Substitutions in a minibinder against a Flavobacteriaceae DUF4890 domain-containing protein

The target was a DUF4890 domain-containing protein from Flavobacteriaceae.

Target sequence: MKKLILLAITFFAMNVCMAQDPIYQNGNDRFEKEAYKLAKEYNKKLVLSGKQFNLFQKKIEEFKIKREKIEKQYKGKEKLDMLYKLQAQETGEMRNILTQPQFRLYEEIKPKYQPLEVVE

Starting binder sequence: QFNMSDEQWKEYEDALVLLMKLEHQKLSPEERREVLEKTRRIAEKLPPEYGDYFWRKVKKLEQ

The predicted pose of the binder on its target:
Amino acid sequence: MKKLILLAITFFAMNVCMAQDPIYQNGNDRFEKEAYKLAKEYNKKLVLSGKQFNLFQKKIEEFKIKREKIEKQYKGKEKLDMLYKLQAQETGEMRNILTQPQFRLYEEIKPKYQPLEVVE
Amino acid sequence: QFNMSDEQWKEYEDALVLLMKLEHQKLSPEERREVLEKTRRIAEKLPPEYGDYFWRKVKKLEQ
Repeated sequence: MKKLILLAITFFAMNVCMAQDPIYQNGNDRFEKEAYKLAKEYNKKLVLSGKQFNLFQKKIEEFKIKREKIEKQYKGKEKLDMLYKLQAQETGEMRNILTQPQFRLYEEIKPKYQPLEVVE
Repeated sequence: QFNMSDEQWKEYEDALVLLMKLEHQKLSPEERREVLEKTRRIAEKLPPEYGDYFWRKVKKLEQ
């Protein structure tokens, strides 16, 4: 009973004032939104099927979460080495989602859409 | 589909890391030569369409 009332309040607040309710948002909600936006930008070039888009977006979200963990836990050269490995792993995993022509284009445009940090 | 084994994909990912080091880190002249040579060795083992990607990148970095 009380959970149903809480759900109703959360739904109403989201419609009226866009208030946040931490009970009904998981810690990955920001990454899901960011992954969706990024996937839409890639899709302008890659022309993904509906199934590909969903898988591609979920893979991007997965790697955004992993990136944040590295950014929080490591610094300096060790952080950069781990981020390079992560970036390469993300690229390699896209082989299971993209066709070969899409994958080649993905690699060519990725530095523009997902630039790496420059070490000074 | 891509005509590469899982082992070759692991080497491809290793080569991508080496390429990122070449592009984004300051390396000593000796470190740079070593990383370039390692990248070339990996690229030689890959099918042409994937090896050619690394050859293009390496060629730009040598200029």

Every structure and binding outcome described here was predicted by computation, and none was measured.

(1) The first variant, E13->P/Y50->F, was made on the starting binder, which served as the initial template. E13, in the binder's first helix, lay against target A88 and G92, while Y50, in its third, rested on target F103. By the model, the variant was far less likely to bind, and it had no reliable docking position. Proline may have distorted the helix, although the two substitutions could not be separated.

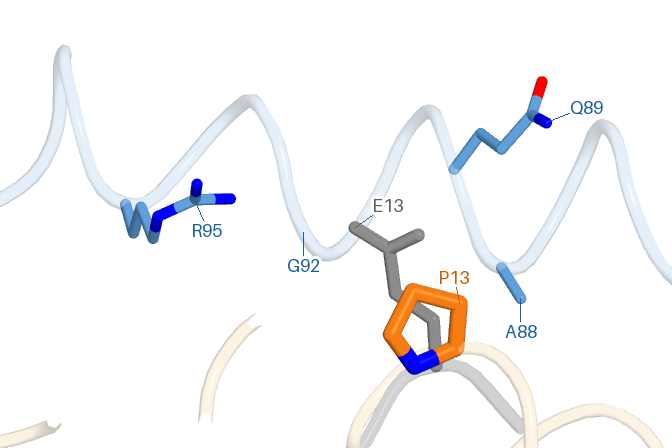
E13->P is overlaid on the template's pose near target A88, Q89, G92 and R95, with the old side chain gray, the new one orange and target residues blue. These views use one predicted model apiece and draw its polar contacts as dashes; a bond that most other predictions lack is treated as absent in the text.

(2) R56->F replaced an arginine in the binder's third helix that formed a salt bridge with target E108. Expected affinity was about the same, and the template was retained. The phenylalanine made no lasting contact with the target, which suggested that the salt bridge contributed little, as is common for charge pairs exposed to water.

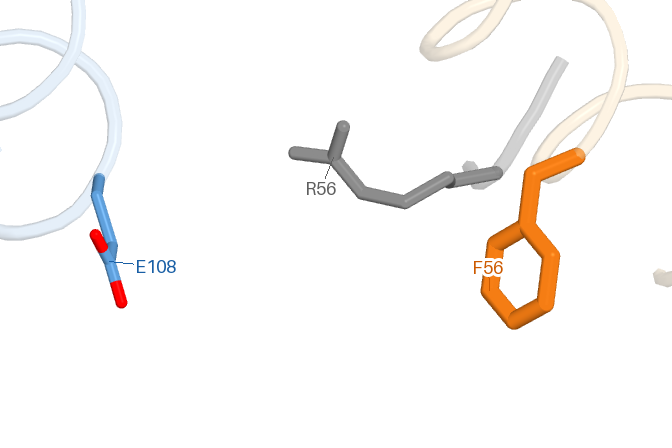
R56->F is shown with target E108.

(3) H24->E altered a histidine in the binder's first helix that packed against target L116 and shared a backbone hydrogen bond with target V119. The substitution was expected to reduce affinity sharply and was discarded. No dependable complex emerged. A flat ring probably suited the nonpolar leucine better than a carboxylate, which is costly to remove from water.

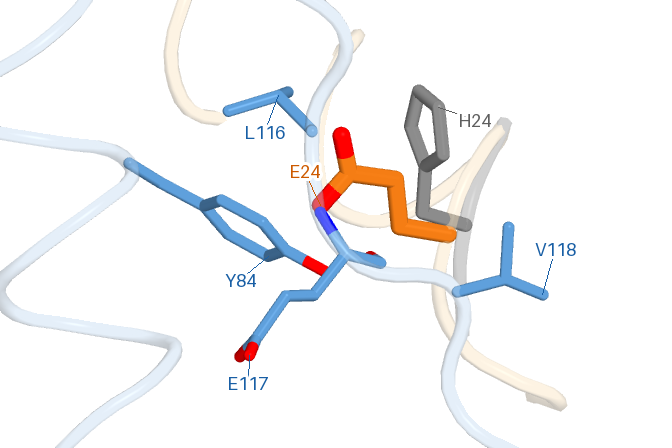
H24->E is superposed on the template's pose beside target Y84, L116, E117 and V118.

(4) In L16->R/E49->N, the first-helix leucine had packed on target A88 and T91, whereas the third-helix glutamate had only grazed target Q100. The model made binding much less likely and could not place the variant with confidence. A long, charged arginine plausibly fitted poorly against those small target side chains, but its effect was not isolated.

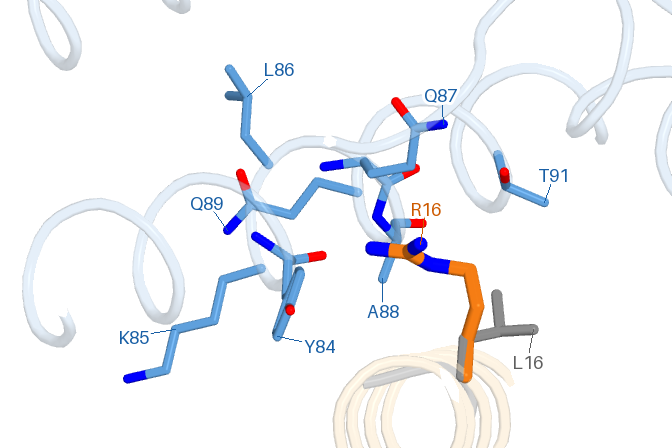
L16->R appears on the template's pose with target Y84, K85, L86, Q87, A88, Q89 and T91.

(5) D6->E lengthened an acidic side chain in the binder's first helix that paired with target R95. Predicted affinity was essentially unchanged, so the template stood. E6 kept the salt bridge, presumably because the flexible arginine could meet either acid. Elsewhere, binder H24 gained contact with target Y84, while hydrogen bonds from binder Q1 and H24 to the target backbone at L98 and V119, respectively, disappeared. Neither bond therefore seemed essential.

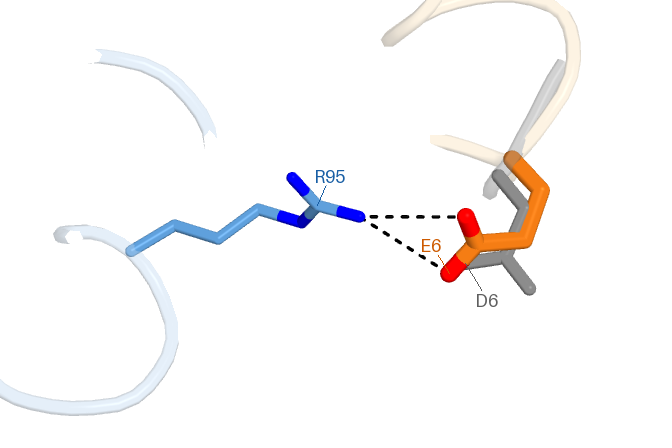
D6->E is shown with target R95.

(6) E13->S shortened the binder side chain lying over target A88 and G92. This variant was far less likely to bind, by the model, and was set aside. Its position on the target was unresolved. Serine has less reach, no charge and a weaker preference for helices than glutamate, and any of these differences might have mattered.

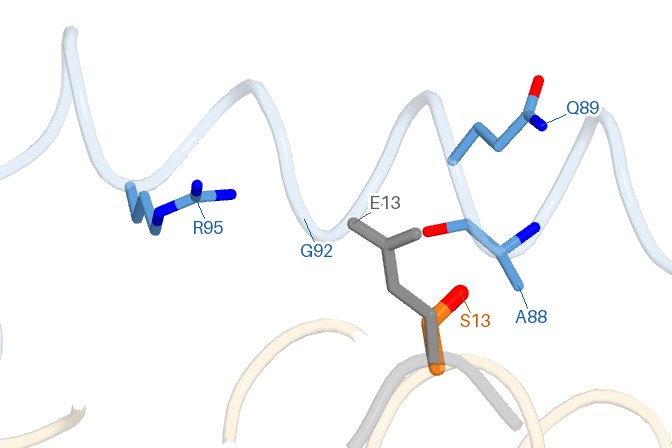
E13->S is laid onto the template's pose near target A88, Q89, G92 and R95.

(7) F2->Y/R56->M changed both ends of the binder's contact surface. F2, in the N-terminal loop, packed against target R95, T99, Q100 and F103, and R56 paired with target E108. A large reduction in affinity was expected, and no credible pose was obtained. Loss of the salt bridge seemed an insufficient explanation, given variant 2, but the contacts did not reveal whether tyrosine, methionine or their combination was responsible.

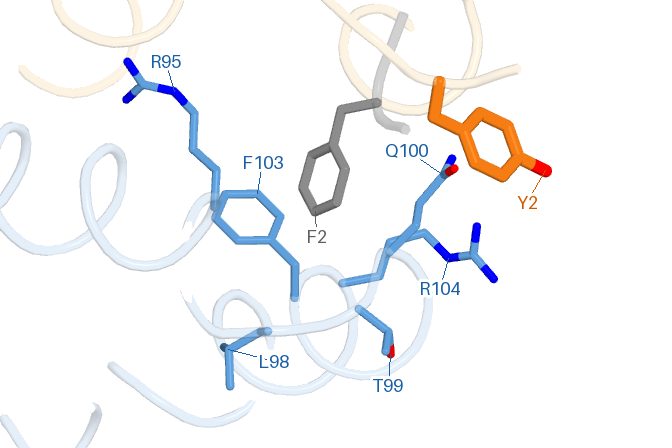
F2->Y is overlaid on the template's pose among target R95, L98, T99, Q100, F103 and R104.

(8) D6->A/V17->S affected two first-helix residues of the binder, the aspartate paired with target R95 and a valine packed on target Y84 and K85. Binding became much less likely in the model, which found no settled arrangement of the chains. Alanine could not form the salt bridge, and serine offered little nonpolar surface to the tyrosine ring. Either loss could have contributed.

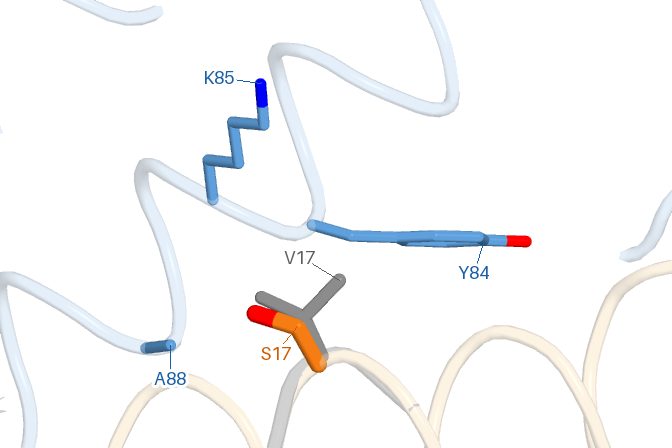
V17->S is placed on the template's pose beside target Y84, K85 and A88.

(9) E13->R/L16->A altered neighbouring turns of the binder's first helix, where E13 touched target A88 and G92 and L16 touched target A88 and T91. The pair was expected to reduce affinity greatly, and the variant could not be docked reliably. Reversing the charge near target R95 may have introduced repulsion, while alanine may have left a gap where leucine had packed.

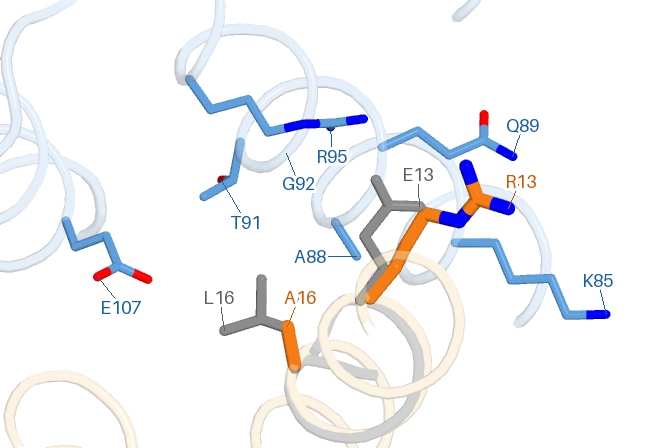
E13->R/L16->A is superposed on the template's pose with target K85, A88, Q89, T91, G92, R95 and E107.

(10) H24->N put a small, neutral amide in place of the binder histidine resting on target L116. By the model, binding was far less likely, with no trustworthy pose. Since an uncharged replacement fared as poorly as glutamate, charge alone could not explain both results. The size and shape of the histidine ring probably mattered.

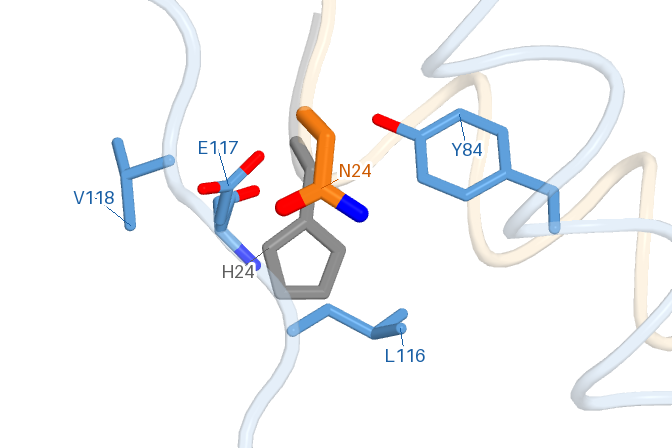
H24->N appears on the template's pose near target Y84, L116, E117 and V118.

(11) V17->D/Y50->F replaced the binder valine on target Y84 and K85 and removed the hydroxyl from the binder tyrosine on target F103. Affinity was expected to fall steeply, and the complex was poorly defined. Aspartate could have spoiled the nonpolar packing and repelled nearby target D81. However, Y50->F had also been present in variant 1 and could not be excluded as a cause.

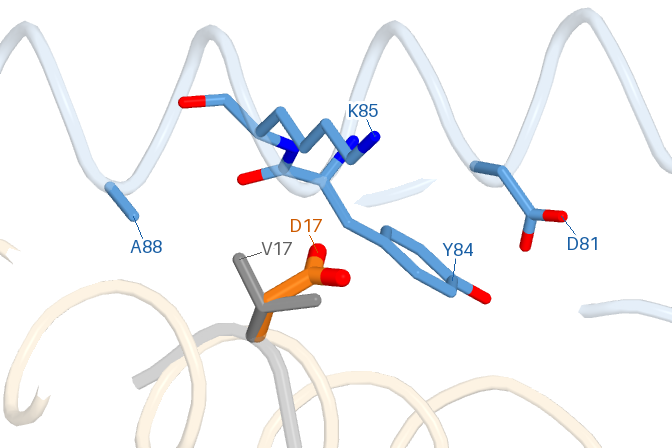
V17->D is laid onto the template's pose with target D81, Y84, K85 and A88.

(12) In Y12->P/E49->S, the binder's first-helix tyrosine had both packed against and hydrogen-bonded to target E107, while E49 had scarcely reached target Q100. The variant was much less likely to bind according to the model, and no convincing pose was found. Proline, which lacks both the aromatic ring and a backbone NH for the helix, was the more plausible cause, though it was not tested alone.

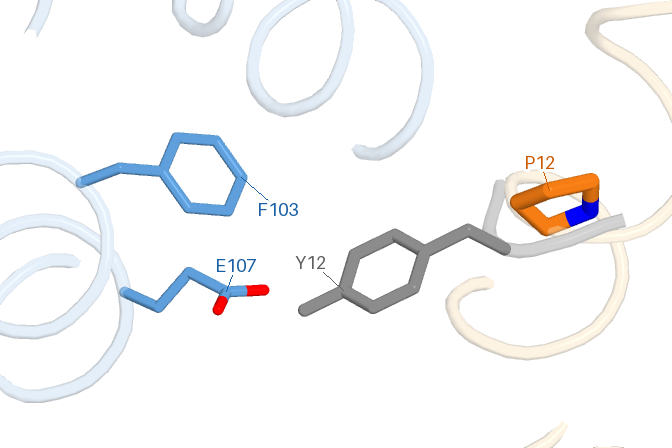
Y12->P is overlaid on the template's pose beside target F103 and E107.

(13) Y53->F removed the hydroxyl from a ring in the binder's third helix that lay against target E107 and E108. The substitution was expected to enhance affinity, and this variant became the template. F53 packed on the same two glutamates, so the contacts offered no direct explanation. Possibly the ring rested on their methylene groups, where a hydroxyl without a hydrogen-bond partner had been a liability.

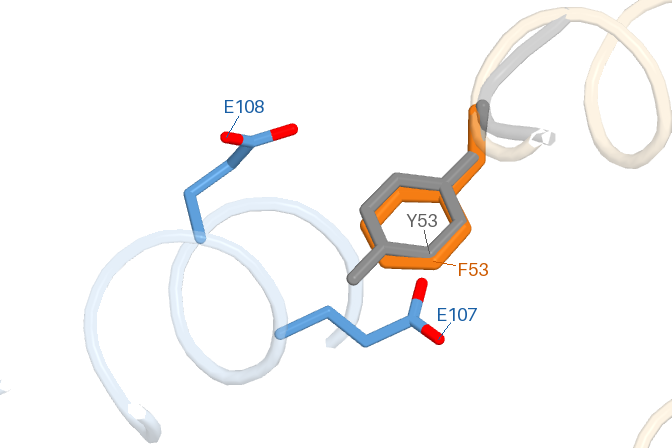
Y53->F is shown with target E107 and E108.

(14) E13->L, made on the new template, exchanged the binder glutamate over target A88 and G92 for a nonpolar residue of similar size. The model rated binding far less likely and gave no reliable placement. Because leucine favors helices, poor helix formation could not account for every result at this position. The acidic group or the unbranched shape of glutamate appeared to matter.

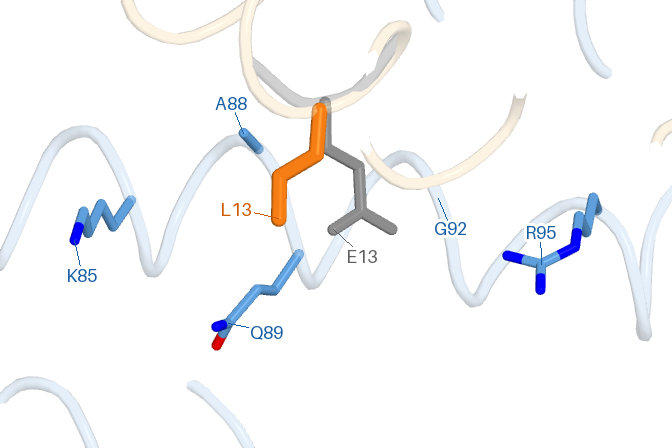
E13->L is placed on the template's pose near target K85, A88, Q89, G92 and R95.

(15) Y12->K/E49->L replaced a binder tyrosine that now packed on target F103 and E107 and hydrogen-bonded to the latter, together with the glutamate that brushed target Q100. A large reduction in affinity was expected, and the template was kept. The variant nevertheless docked, with K12 forming a salt bridge to target E107 and L49 packing on target R104. These contacts may have been poor compensation for the aromatic ring, although L49 could itself have been unfavorable.

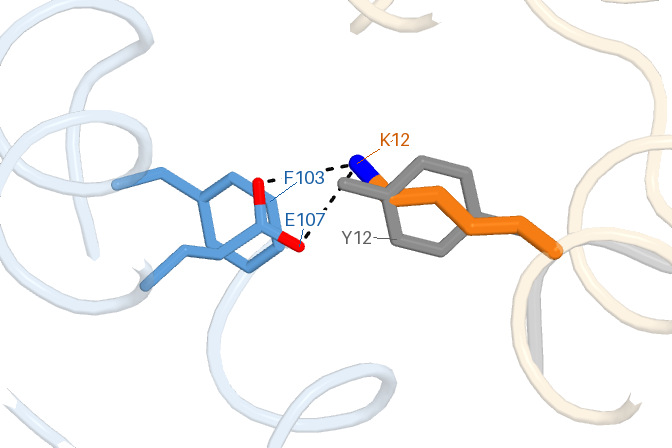
Y12->K is shown with target F103 and E107.

(16) V35->T/Y50->L combined a second-helix position of the binder that had no persistent target contact with a tyrosine that, in this template, only skimmed target Q100. The variant was more likely to bind, by the model, and both substitutions were carried forward. L50 packed on target F103, while T35 made no stable contact. Binder Q1 gained a hydrogen bond to the backbone of target R95 and binder E13 a salt bridge with that arginine, whereas binder F2 lost contact with target R95 and T99. Leucine may have fitted the phenyl ring better, but an indirect effect of T35 remained possible.

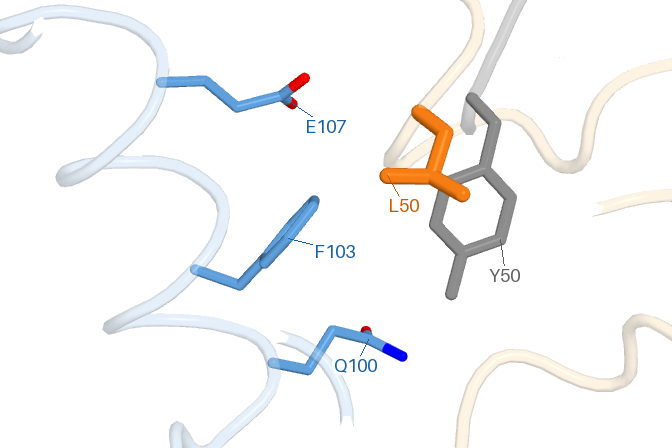
Y50->L is shown with target Q100, F103 and E107.

(17) E13->L was tried again in this template, where the binder glutamate paired with target R95 as well as packing on target A88 and G92. It was expected to reduce affinity severely, left the docking position uncertain and was not retained. Leucine could not make the salt bridge, but it had fared equally poorly before that bridge appeared. A broader need for an acidic or slender side chain fitted the results better.

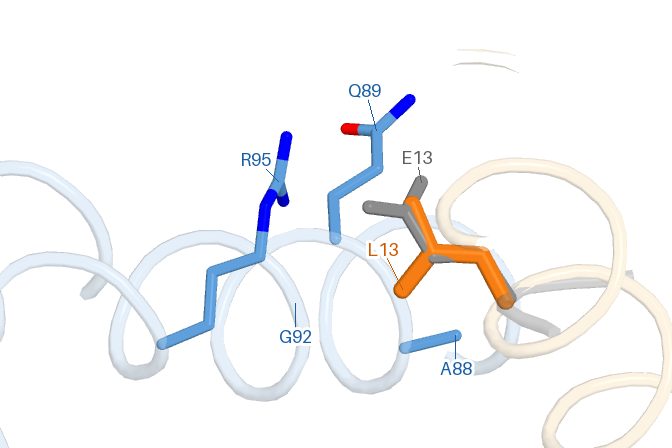
E13->L is superposed on the template's pose beside target A88, Q89, G92 and R95.

(18) F2->Y/T39->V changed the binder's loop phenylalanine, now packed on target Q100 and F103, and a second-helix threonine without regular target contact. Together they were expected to enhance affinity, and the variant became the template. Y2 touched only target Q100, and V39 made no lasting contact. Binder Y12 also lost its packing on target E107, and binder E13 its salt bridge to target R95. The contacts thus did not explain the gain, although valine might have stabilized the binder's fold. In contrast to variant 7, Y2 was accommodated in this setting.

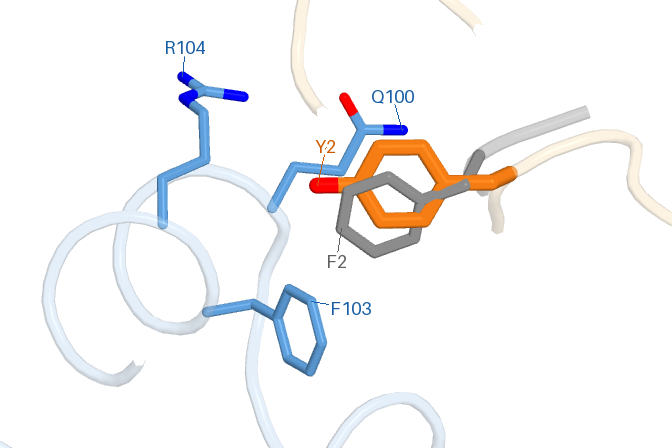
F2->Y is shown with target Q100, F103 and R104.

(19) V17->W/H24->V enlarged the binder residue on target Y84 and K85 and shrank the one on target L116. By the model, this variant was far less likely to bind, and it adopted no well-defined pose. Tryptophan may have been too bulky for the valine's site, and valine too short to replace the histidine ring, but their effects could not be distinguished.

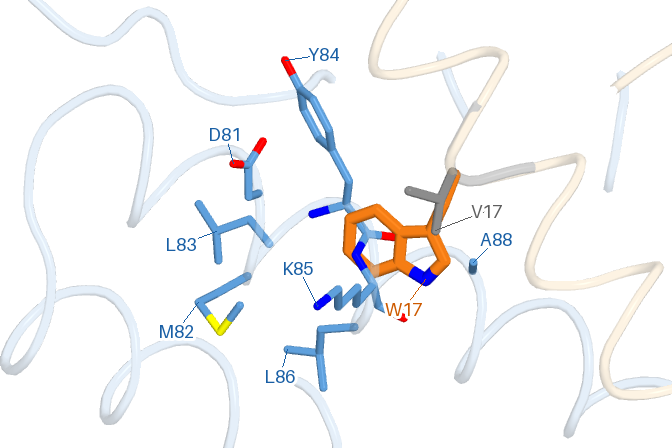
V17->W is laid onto the template's pose with target D81, M82, L83, Y84, K85, L86 and A88.

The best design overall was variant 18, which carried F2->Y/V35->T/T39->V/Y50->L/Y53->F. Its interface was predicted with confidence, and it was far more likely to bind than the starting design, by the model.

Final binder sequence: QYNMSDEQWKEYEDALVLLMKLEHQKLSPEERRETLEKVRRIAEKLPPELGDFFWRKVKKLEQ

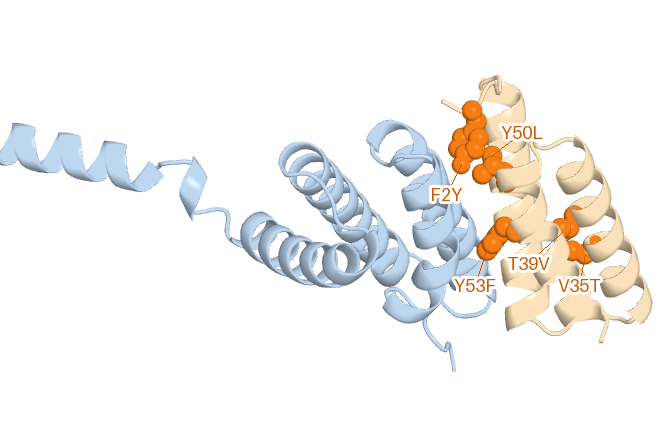
The whole final complex is shown with the target pale blue, the binder pale orange and the side chains that differ from the start as orange spheres.

The predictions favored a binder whose first helix fitted closely along the target's helical surface from Y84 to R95. This called for a medium-sized nonpolar residue at binder position 16, against target A88 and T91, and a compact one at 17, against target Y84 and K85, although both were varied only in pairs. Single substitutions gave firmer support for glutamate at 13, which finally lay on target A88 and Q89, and for histidine at 24, on target L116. Binder W9, on target R95 and F103, and M20, on target Y84, Q87, A88 and L116, also carried the interface but were never varied.

Around target F103, E107 and E108, the predictions favored aromatic and nonpolar packing: a binder tyrosine at 12 that also hydrogen-bonded to target E107, phenylalanine at 53 and, less certainly, leucine at 50. Individual salt bridges seemed to matter less, since binder R56 could be exchanged for phenylalanine and position 6 accepted either acid. The changes to avoid, by the model, were replacement of binder E13 or H24 and, on the evidence of paired substitutions, proline in the first helix, loss of the ring at 12, and polar or very differently sized side chains at 16 and 17.